Interviewer: The target is an acyl carrier protein from an unclassified Roseateles.

Target sequence: MTETSSTLREILAEAMGINTSGFGAHTLLLGVVPELDSMSVMEVVMALEQRFEIDLADDELDASVFVSFGSLERYLLRRLQMGNKAALA

Starting nanobody, numbered sequentially along the chain: QVQLVETGGGLVQAGGSLRLSCAASGNSISNYTIGWYRQAPGKQRELVAAIDSGGNTRYADSVQGRFTISRDNAKNAVYLQMNSLTPEDTAVYFCNAFYLALGGNPIFKRYWGQGTQVTVSS

Computed backbone of the complex, before any changes:
């Protein structure tokens, strides 16, 4: 739907080696998509940092973020808003 | 919880080798996926190499064939052997320990070391 959503699908596809063009807000991820494991999660986090120019080194990530495509998308949008707010301050 | 300390950094001439160590304390890292990251001045942090609890490894294209990640669970440590170094490898190198447990209540834990400087002179 949005450019953020399209970029997120690309990140997931590259990290997991699967087709994500059909992923939507209700698509379940962690524990459902077998290609989403510790190695691919590490790759997803790095790609988020690089593609969106954010720092995710802190411990705010938890398992709830990866429950669904929608939850991951909401987390990402929140982080982008925080980054914009910090830059304006 | 888990504390990570990187050692083995330093100044080395191009073409040389270094071996980095990531020593963990506070808890065992045998079930963790361990990543070596690096950050050069003015650049974003990048994943260089990773090794999971089963011993499977992955490498960034820029270091494939030159760097080797390994683990020694008895010493609670992970190593990065860096060969054929070039000035482009100059960076602060960080160890990261990532724990993911699947099940009814999935668990994420991440820990970072403070980093060790690697400087490769031409």
């Amino acid at each position: 739907m949005t450019e953020t959503s399209s970029t997120l699908r690309e990140i997931l596809a590259e990290a997991m080696g699967i087709n994500t063009s059909g992923f939507g807000a209700h698509t379940l991820l962690l524990g459902v998509v077998p290609e989403l494991d510790s190695m691919s999660v590490m790759e997803v986090v790095m790609a988020l940092e690089q593609r969106f120019e954010i720092d995710l080194a802190d411990d705010e990530l938890d398992a709830s973020v990866f429950v669904s495509f929608g939850s991951l998308e909401r987390y990402l949008l929140r982080r982008l808003q925080m980054g914009n707010k910090a830059a304006l301050a | 919880q888990v504390q990570l300390v990187e050692t083995g950094g330093g100044l080395v001439q191009a073409g040389g080798s270094l071996r980095l160590s990531c020593a963990a304390s506070g808890n065992s890292i045998s079930n963790y996926t361990i990543g070596w990251y690096r950050q050069a001045p003015g650049k974003q942090r990048e994943l260089v190499a990773a090794i999971d609890s089963g011993g499977n490894t992955r490498y960034a294209d820029s270091v494939q064939g030159r760097f080797t990640i390994s683990r020694d669970n008895a010493k609670n440590a992970v190593y990065l052997q860096m060969n054929s170094l070039t000035p482009e490898d100059t960076a602060v190198y960080f160890c990261n320990a990532f724990y993911l447990a699947l099940g009814g209540n999935p668990i994420f834990k991440r820990y970072w070391g403070q980093g060790t400087q690697v400087t490769v002179s031409s």

All structures and binding effects here are computed, not measured.

In the first trial, would the binder mutations Asn31 to Gly and Arg110 to Asp be expected to raise or lower binding?

Designer: Lower it sharply, the prediction says. No reliable pose emerges. Asn31 in CDR1 has no steady contact, but Arg110 in CDR3 hydrogen-bonds to the backbone of target Leu56 and Asp58. Aspartate probably suits that acidic loop poorly, though the two changes can't be separated.

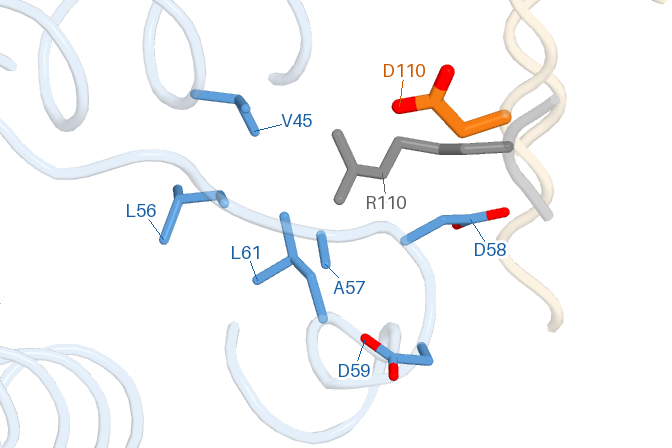
Arg110 to Asp near target Leu56, Ala57 and Asp58, with the old side chain gray, the new one orange and target residues blue. In every panel, a dashed line is a polar contact in that particular model; the text counts only contacts that most of the models share.

Interviewer: Is Gly35 to Tyr with Arg58 to Glu bad news for predicted binding?

Designer: Yes, very bad news in the prediction, with no dependable pose. Gly35 in CDR1 only grazes target Met42, while Arg58 in CDR2 rests on target Met39 and forms a salt bridge with Glu43. Glutamate would put like charges together, and tyrosine may not fit.

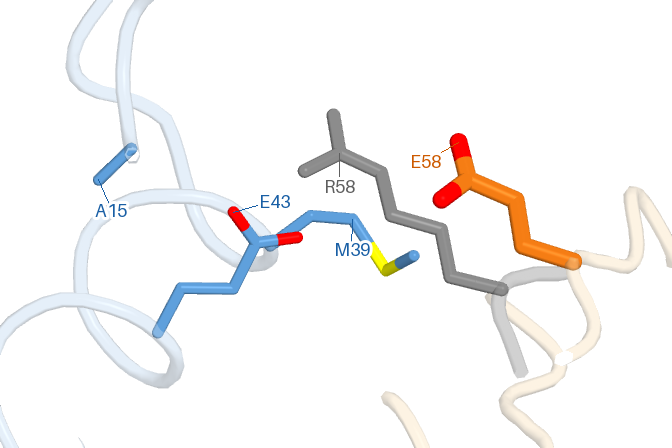
Arg58 to Glu, with target Ala15, Met39 and Glu43.

Interviewer: Verdict on Ile34 to Val?

Designer: Predicted neutral. This CDR1 isoleucine only brushes target Met42, and valine makes no steady contact, so little seems at stake. The parent sequence stays.

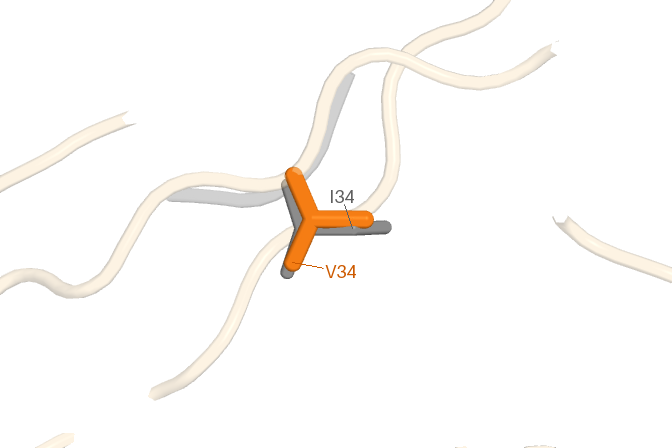
Ile34 to Val, with no target residue close enough to draw.

Interviewer: Do Leu100 to Ile and Leu102 to Ala, both in CDR3, cost us any modelled binding?

Designer: No, they gain predicted binding, and both enter the parent sequence. Ile100 keeps target Leu30 and Ser38, trades Asp37 for Val41 and Phe66, and adds a backbone hydrogen bond to Ser38. Ala102 still touches Leu30. Isoleucine's branching may suit this hydrophobic patch, although binder Phe108 gives up Val41 and Phe66, and neither mutation is isolated.

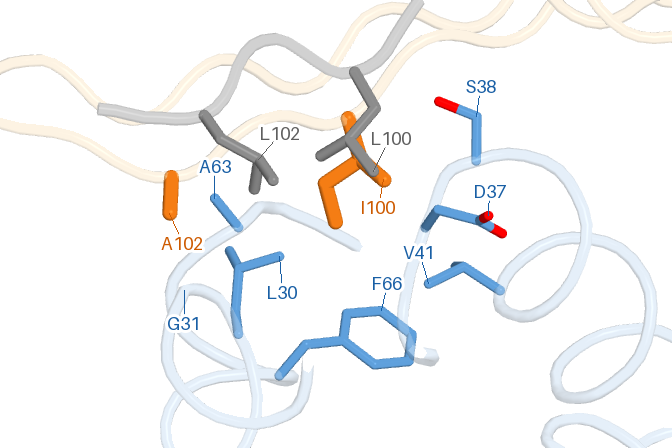
Leu100 to Ile and Leu102 to Ala, with target Leu30, Ser38, Val41 and Phe66.

Interviewer: Gly35 to Tyr alone: keep or toss?

Designer: Toss; predicted binding worsens greatly and no credible pose remains. Glycine lies just within reach of target Met42, apparently with no room for a ring. This mutation could by itself account for the earlier paired result.

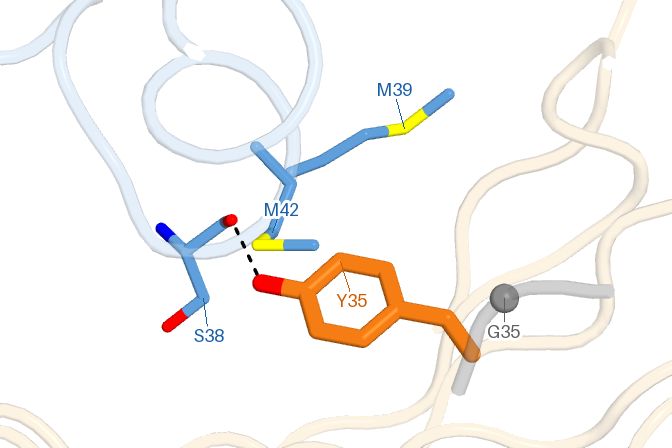
Gly35 to Tyr, with target Ser38, Met39 and Met42.

Interviewer: Is Thr33 to Ser with Asn56 to Leu a downgrade?

Designer: Yes, a predicted downgrade. Thr33 in CDR1 sits against target Ser38, Met39 and Met42, which serine only skims, and binder Leu47 loses Met42 too. Position 56 in CDR2 hardly reaches Met39 either way, so threonine's missing methyl is the likelier cause.

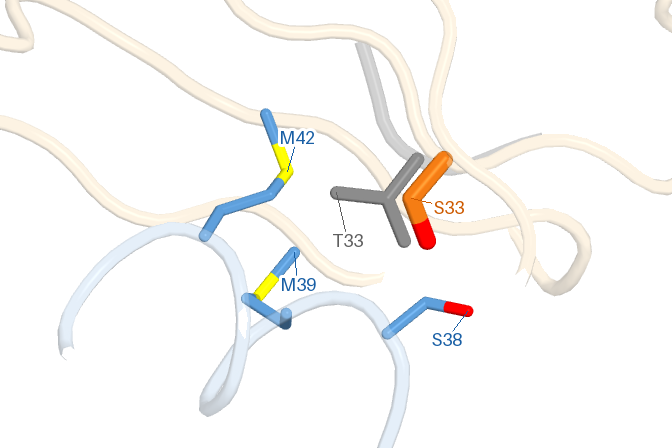
Thr33 to Ser, with target Ser38, Met39 and Met42.

Interviewer: Would Ile100 to Trp with Ala101 to Met be predicted to raise or lower binding?

Designer: Lower it substantially, as modelled. Tryptophan reaches target Asp37 but loses Phe66 and the backbone bond to Ser38. Met101 makes no steady contact, and binder Ala102 comes off target Leu30. The large ring may keep CDR3 from seating closely.

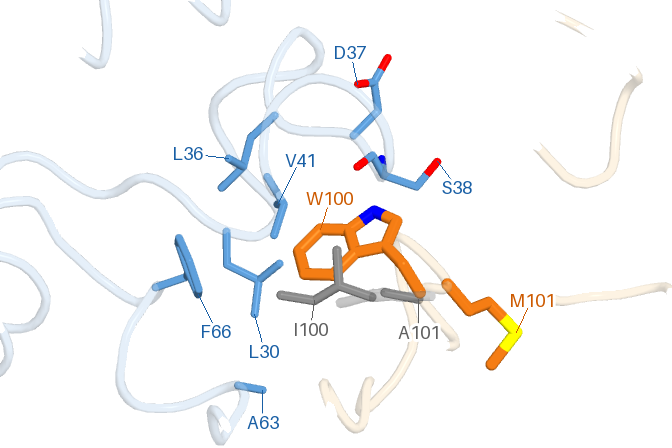
Ile100 to Trp and Ala101 to Met, with target Leu30, Asp37, Ser38 and Phe66.

Interviewer: Is Gly35 to Lys with Arg110 to Pro bad news?

Designer: Yes, the predicted loss is large, and the pose becomes uncertain. Proline cannot supply arginine's hydrogen bonds, now to the backbone of target Leu56 and Ala57. Lysine brings bulk and charge beside target Met42. Either might be enough.

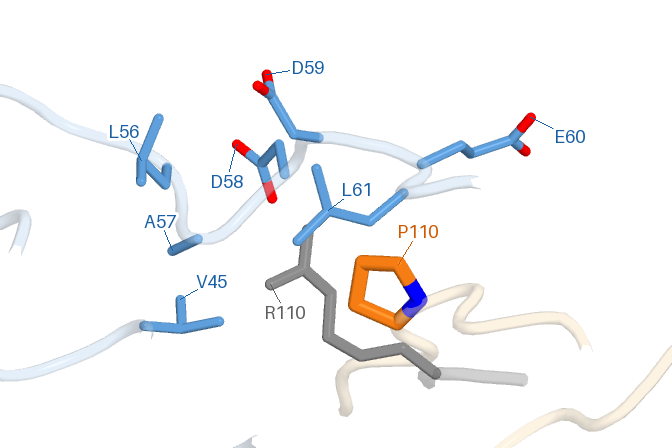
Arg110 to Pro, with target Leu56, Ala57 and Asp58.

Interviewer: Verdict on Ala101 to Ser with Arg110 to Ser?

Designer: Detrimental, as modelled. Position 101 stays at the fringe of target Leu30, while Ser110 loses the hold on target Leu56 and Ala57, presumably being too short. A new contact between binder Tyr37 and target Met46 doesn't compensate.

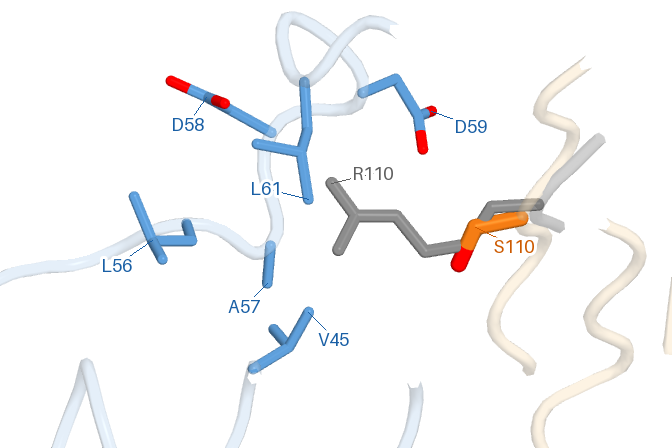
Arg110 to Ser, with target Leu56, Ala57 and Asp58.

Interviewer: Does Ala101 to Ser with Ala102 to Val cost us anything?

Designer: Yes, predicted binding is lost. Ser101 gives up a faint touch on target Leu30, and Val102 meets Leu30 as alanine does. Those contacts don't explain the decline.

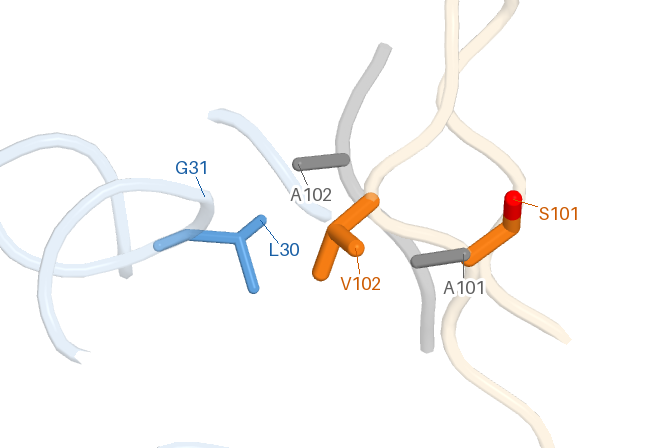
Ala101 to Ser and Ala102 to Val, with target Leu30 and Gly31.

Interviewer: Ala50 to Trp with Arg58 to Tyr: keep or toss?

Designer: Toss; predicted binding falls steeply, without a trustworthy pose. Both CDR2 residues lie against target Met39, and two rings may crowd it. Tyrosine also lacks the charge for arginine's salt bridge to target Glu43.

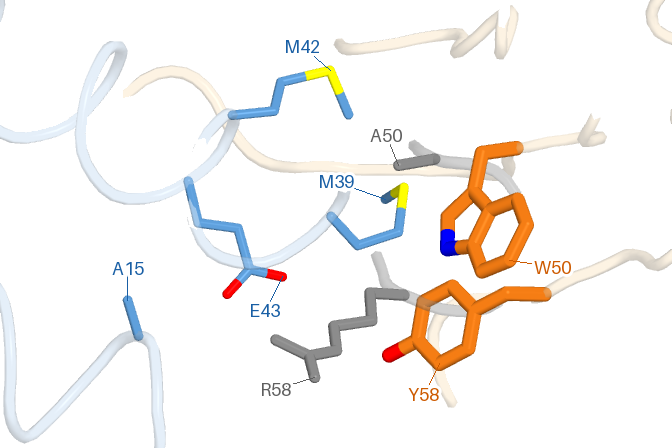
Ala50 to Trp and Arg58 to Tyr, with target Ala15, Met39, Met42 and Glu43.

Interviewer: Is Phe98 to Tyr with Arg110 to Lys a downgrade?

Designer: Yes, a large predicted downgrade. Phe98 in CDR3 covers target Ser38, Val41 and Met42; tyrosine keeps only Met42, perhaps because its hydroxyl fits poorly. Lysine retains the charge but loses the backbone bonds to target Leu56 and Ala57, suggesting that arginine's guanidinium group matters.

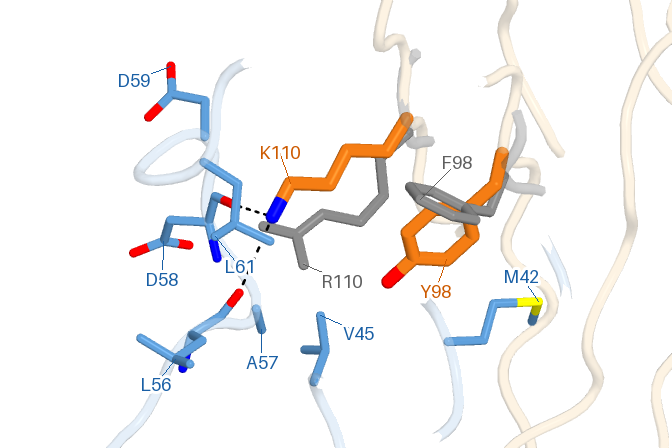
Phe98 to Tyr and Arg110 to Lys, with target Met42, Leu56 and Ala57.

Interviewer: Would Ala102 to Val alone be expected to raise or lower binding?

Designer: Lower it, according to the prediction. Valine adds target Gly31 to the Leu30 contact, but binder Ile100 loses target Phe66. Extra bulk here may nudge the loop off a more useful contact.

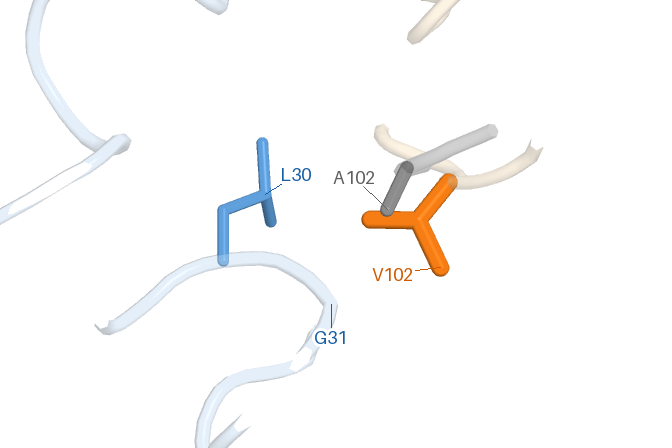
Ala102 to Val, with target Leu30 and Gly31.

Interviewer: Is Thr33 to Phe bad news?

Designer: Yes, severely so in the prediction, which finds no convincing pose. Threonine nestles against target Ser38, Met39 and Met42, where a phenyl ring is probably too large. With the serine variant, this suggests a narrow size preference.

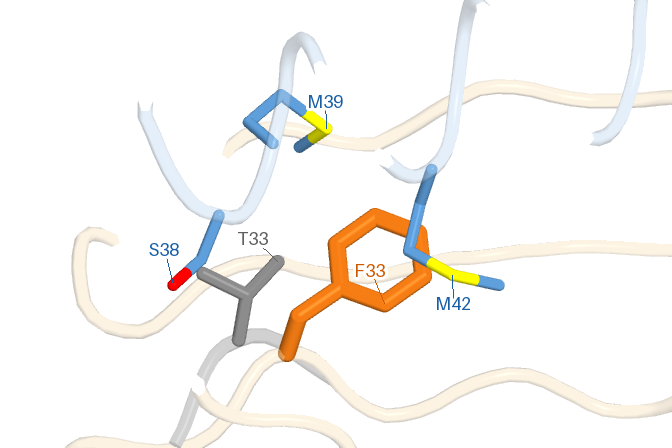
Thr33 to Phe, with target Ser38, Met39 and Met42.

Interviewer: Verdict on Phe108 to Lys?

Designer: Predicted to be strongly detrimental. This CDR3 ring lies on target Leu61, Asp62 and Ala63. Lysine makes no lasting contact, and binder Ala102 loses target Leu30. Despite the aspartate, the patch seems to want a broad nonpolar surface.

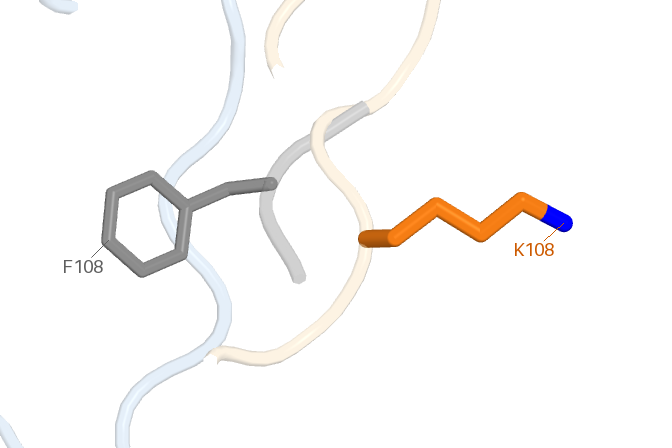
Phe108 to Lys, with the old binder laid onto the new pose and no target residue close enough to draw.

Interviewer: Does Ala50 to Asn with Arg110 to His cost us anything?

Designer: Yes, much predicted binding is lost. Asn50 hydrogen-bonds to the backbone of target Met39, and His110 keeps the bond to Leu56 but not Ala57. However, the pose shifts: binder Thr33 leaves target Met39 and Met42, and binder Gln44 loses its bond to target Glu49. The new contacts apparently don't repay that displacement.

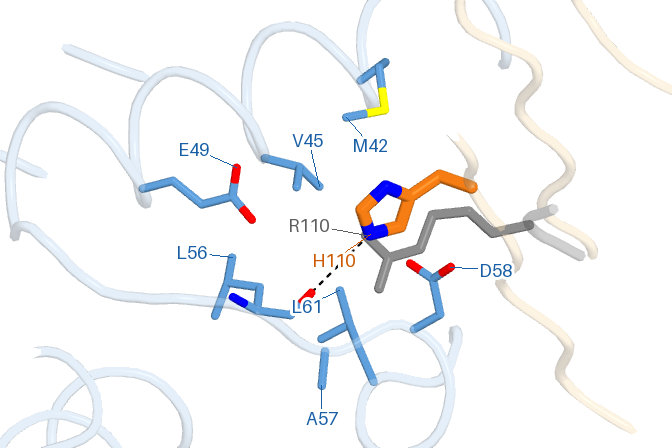
Arg110 to His, with target Met42, Leu56, Ala57 and Asp58.

Interviewer: Ile107 to Lys: keep or toss?

Designer: Keep; predicted binding improves, and it joins the parent sequence. Either side chain at this CDR3 position only grazes target Ala63, though binder Ile100 now rests against Ala63. Positive charge may suit the acidic target, but no salt bridge appears, so the cause is uncertain.

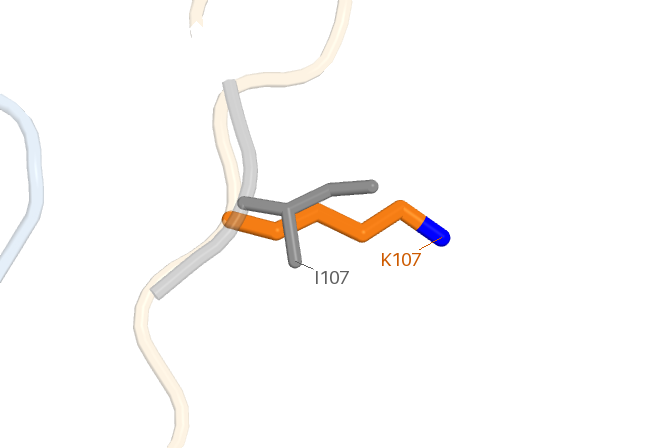
Ile107 to Lys, with no target residue close enough to draw.

Interviewer: Is Ile51 to Val with Phe98 to Leu a downgrade?

Designer: No, a predicted upgrade, and both carry forward. Position 51 in CDR2 remains marginal to target Met39. Leu98 keeps target Ser38, Val41 and Met42, while binder Ile100 trades target Ala63 for Asp37. Leucine may fit the helix more comfortably, but neither mutation can take sole credit.

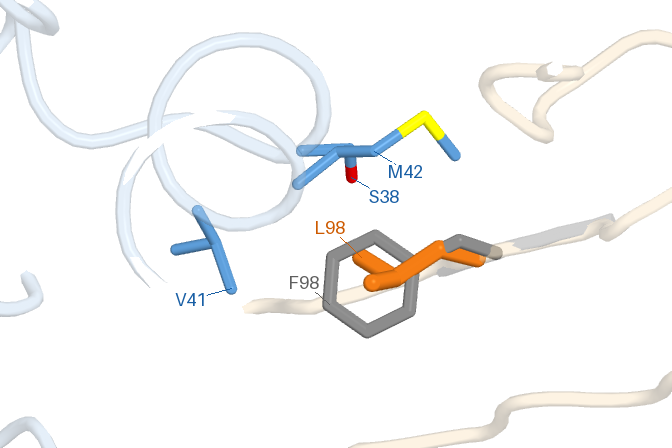
Phe98 to Leu, with target Ser38, Val41 and Met42.

Interviewer: Is Arg110 to Ser alone predicted to raise or lower binding?

Designer: It is expected to lower it greatly. The backbone bond to target Leu56 disappears, and binder Trp112 loses target Ala57. This isolates the arginine, which appears to anchor that side of the interface.

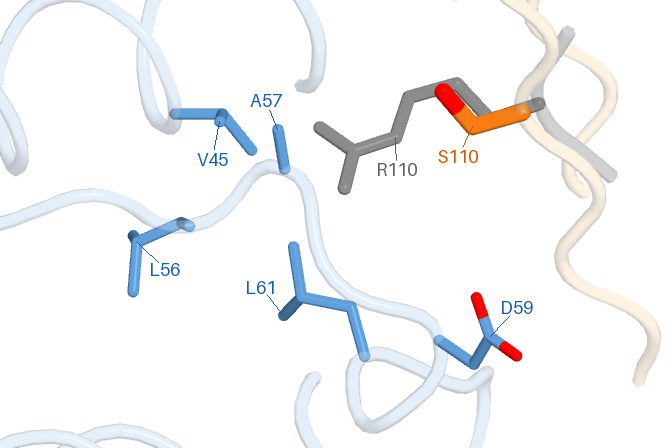
Arg110 to Ser, with target Leu56, Ala57 and Asp59.

Interviewer: Which design comes out best?

Designer: The one carrying Ile51 to Val, Phe98 to Leu, Leu100 to Ile, Leu102 to Ala and Ile107 to Lys. It is predicted to bind far better than the start, with a confidently modelled interface.

Final sequence: QVQLVETGGGLVQAGGSLRLSCAASGNSISNYTIGWYRQAPGKQRELVAAVDSGGNTRYADSVQGRFTISRDNAKNAVYLQMNSLTPEDTAVYFCNALYIAAGGNPKFKRYWGQGTQVTVSS

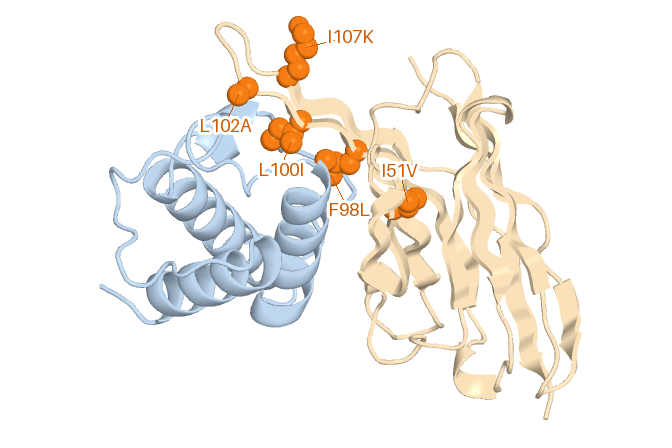
The final complex, with the target pale blue, the binder pale orange and side chains that differ from the start as orange spheres.

Interviewer: What does this target want from a binder?

Designer: The predictions favor closely fitted, mostly nonpolar side chains around the target helix bearing Ser38, Met39, Val41 and Met42. On the binder, that means Thr33, Leu47, Leu98 and Ile100, with small residues at 35, 50 and 102. Binder Phe108 supplies a ring for target Leu61, Asp62, Ala63 and Phe66.

Around that core, they favor positive, hydrogen-bonding side chains: binder Arg110 for the backbone of target Leu56, Arg58 for target Glu43, and framework Arg45 for target Glu49 and Asp55. Lysine is also favored at 107, at the edge of the interface.

They disfavor rings at binder positions 33 and 35, valine at 102, lysine at 108 and serine at 110. Every other replacement tried for Arg110 or Arg58, and tryptophan at 50 or 100, also fares poorly, though each appears only alongside another mutation.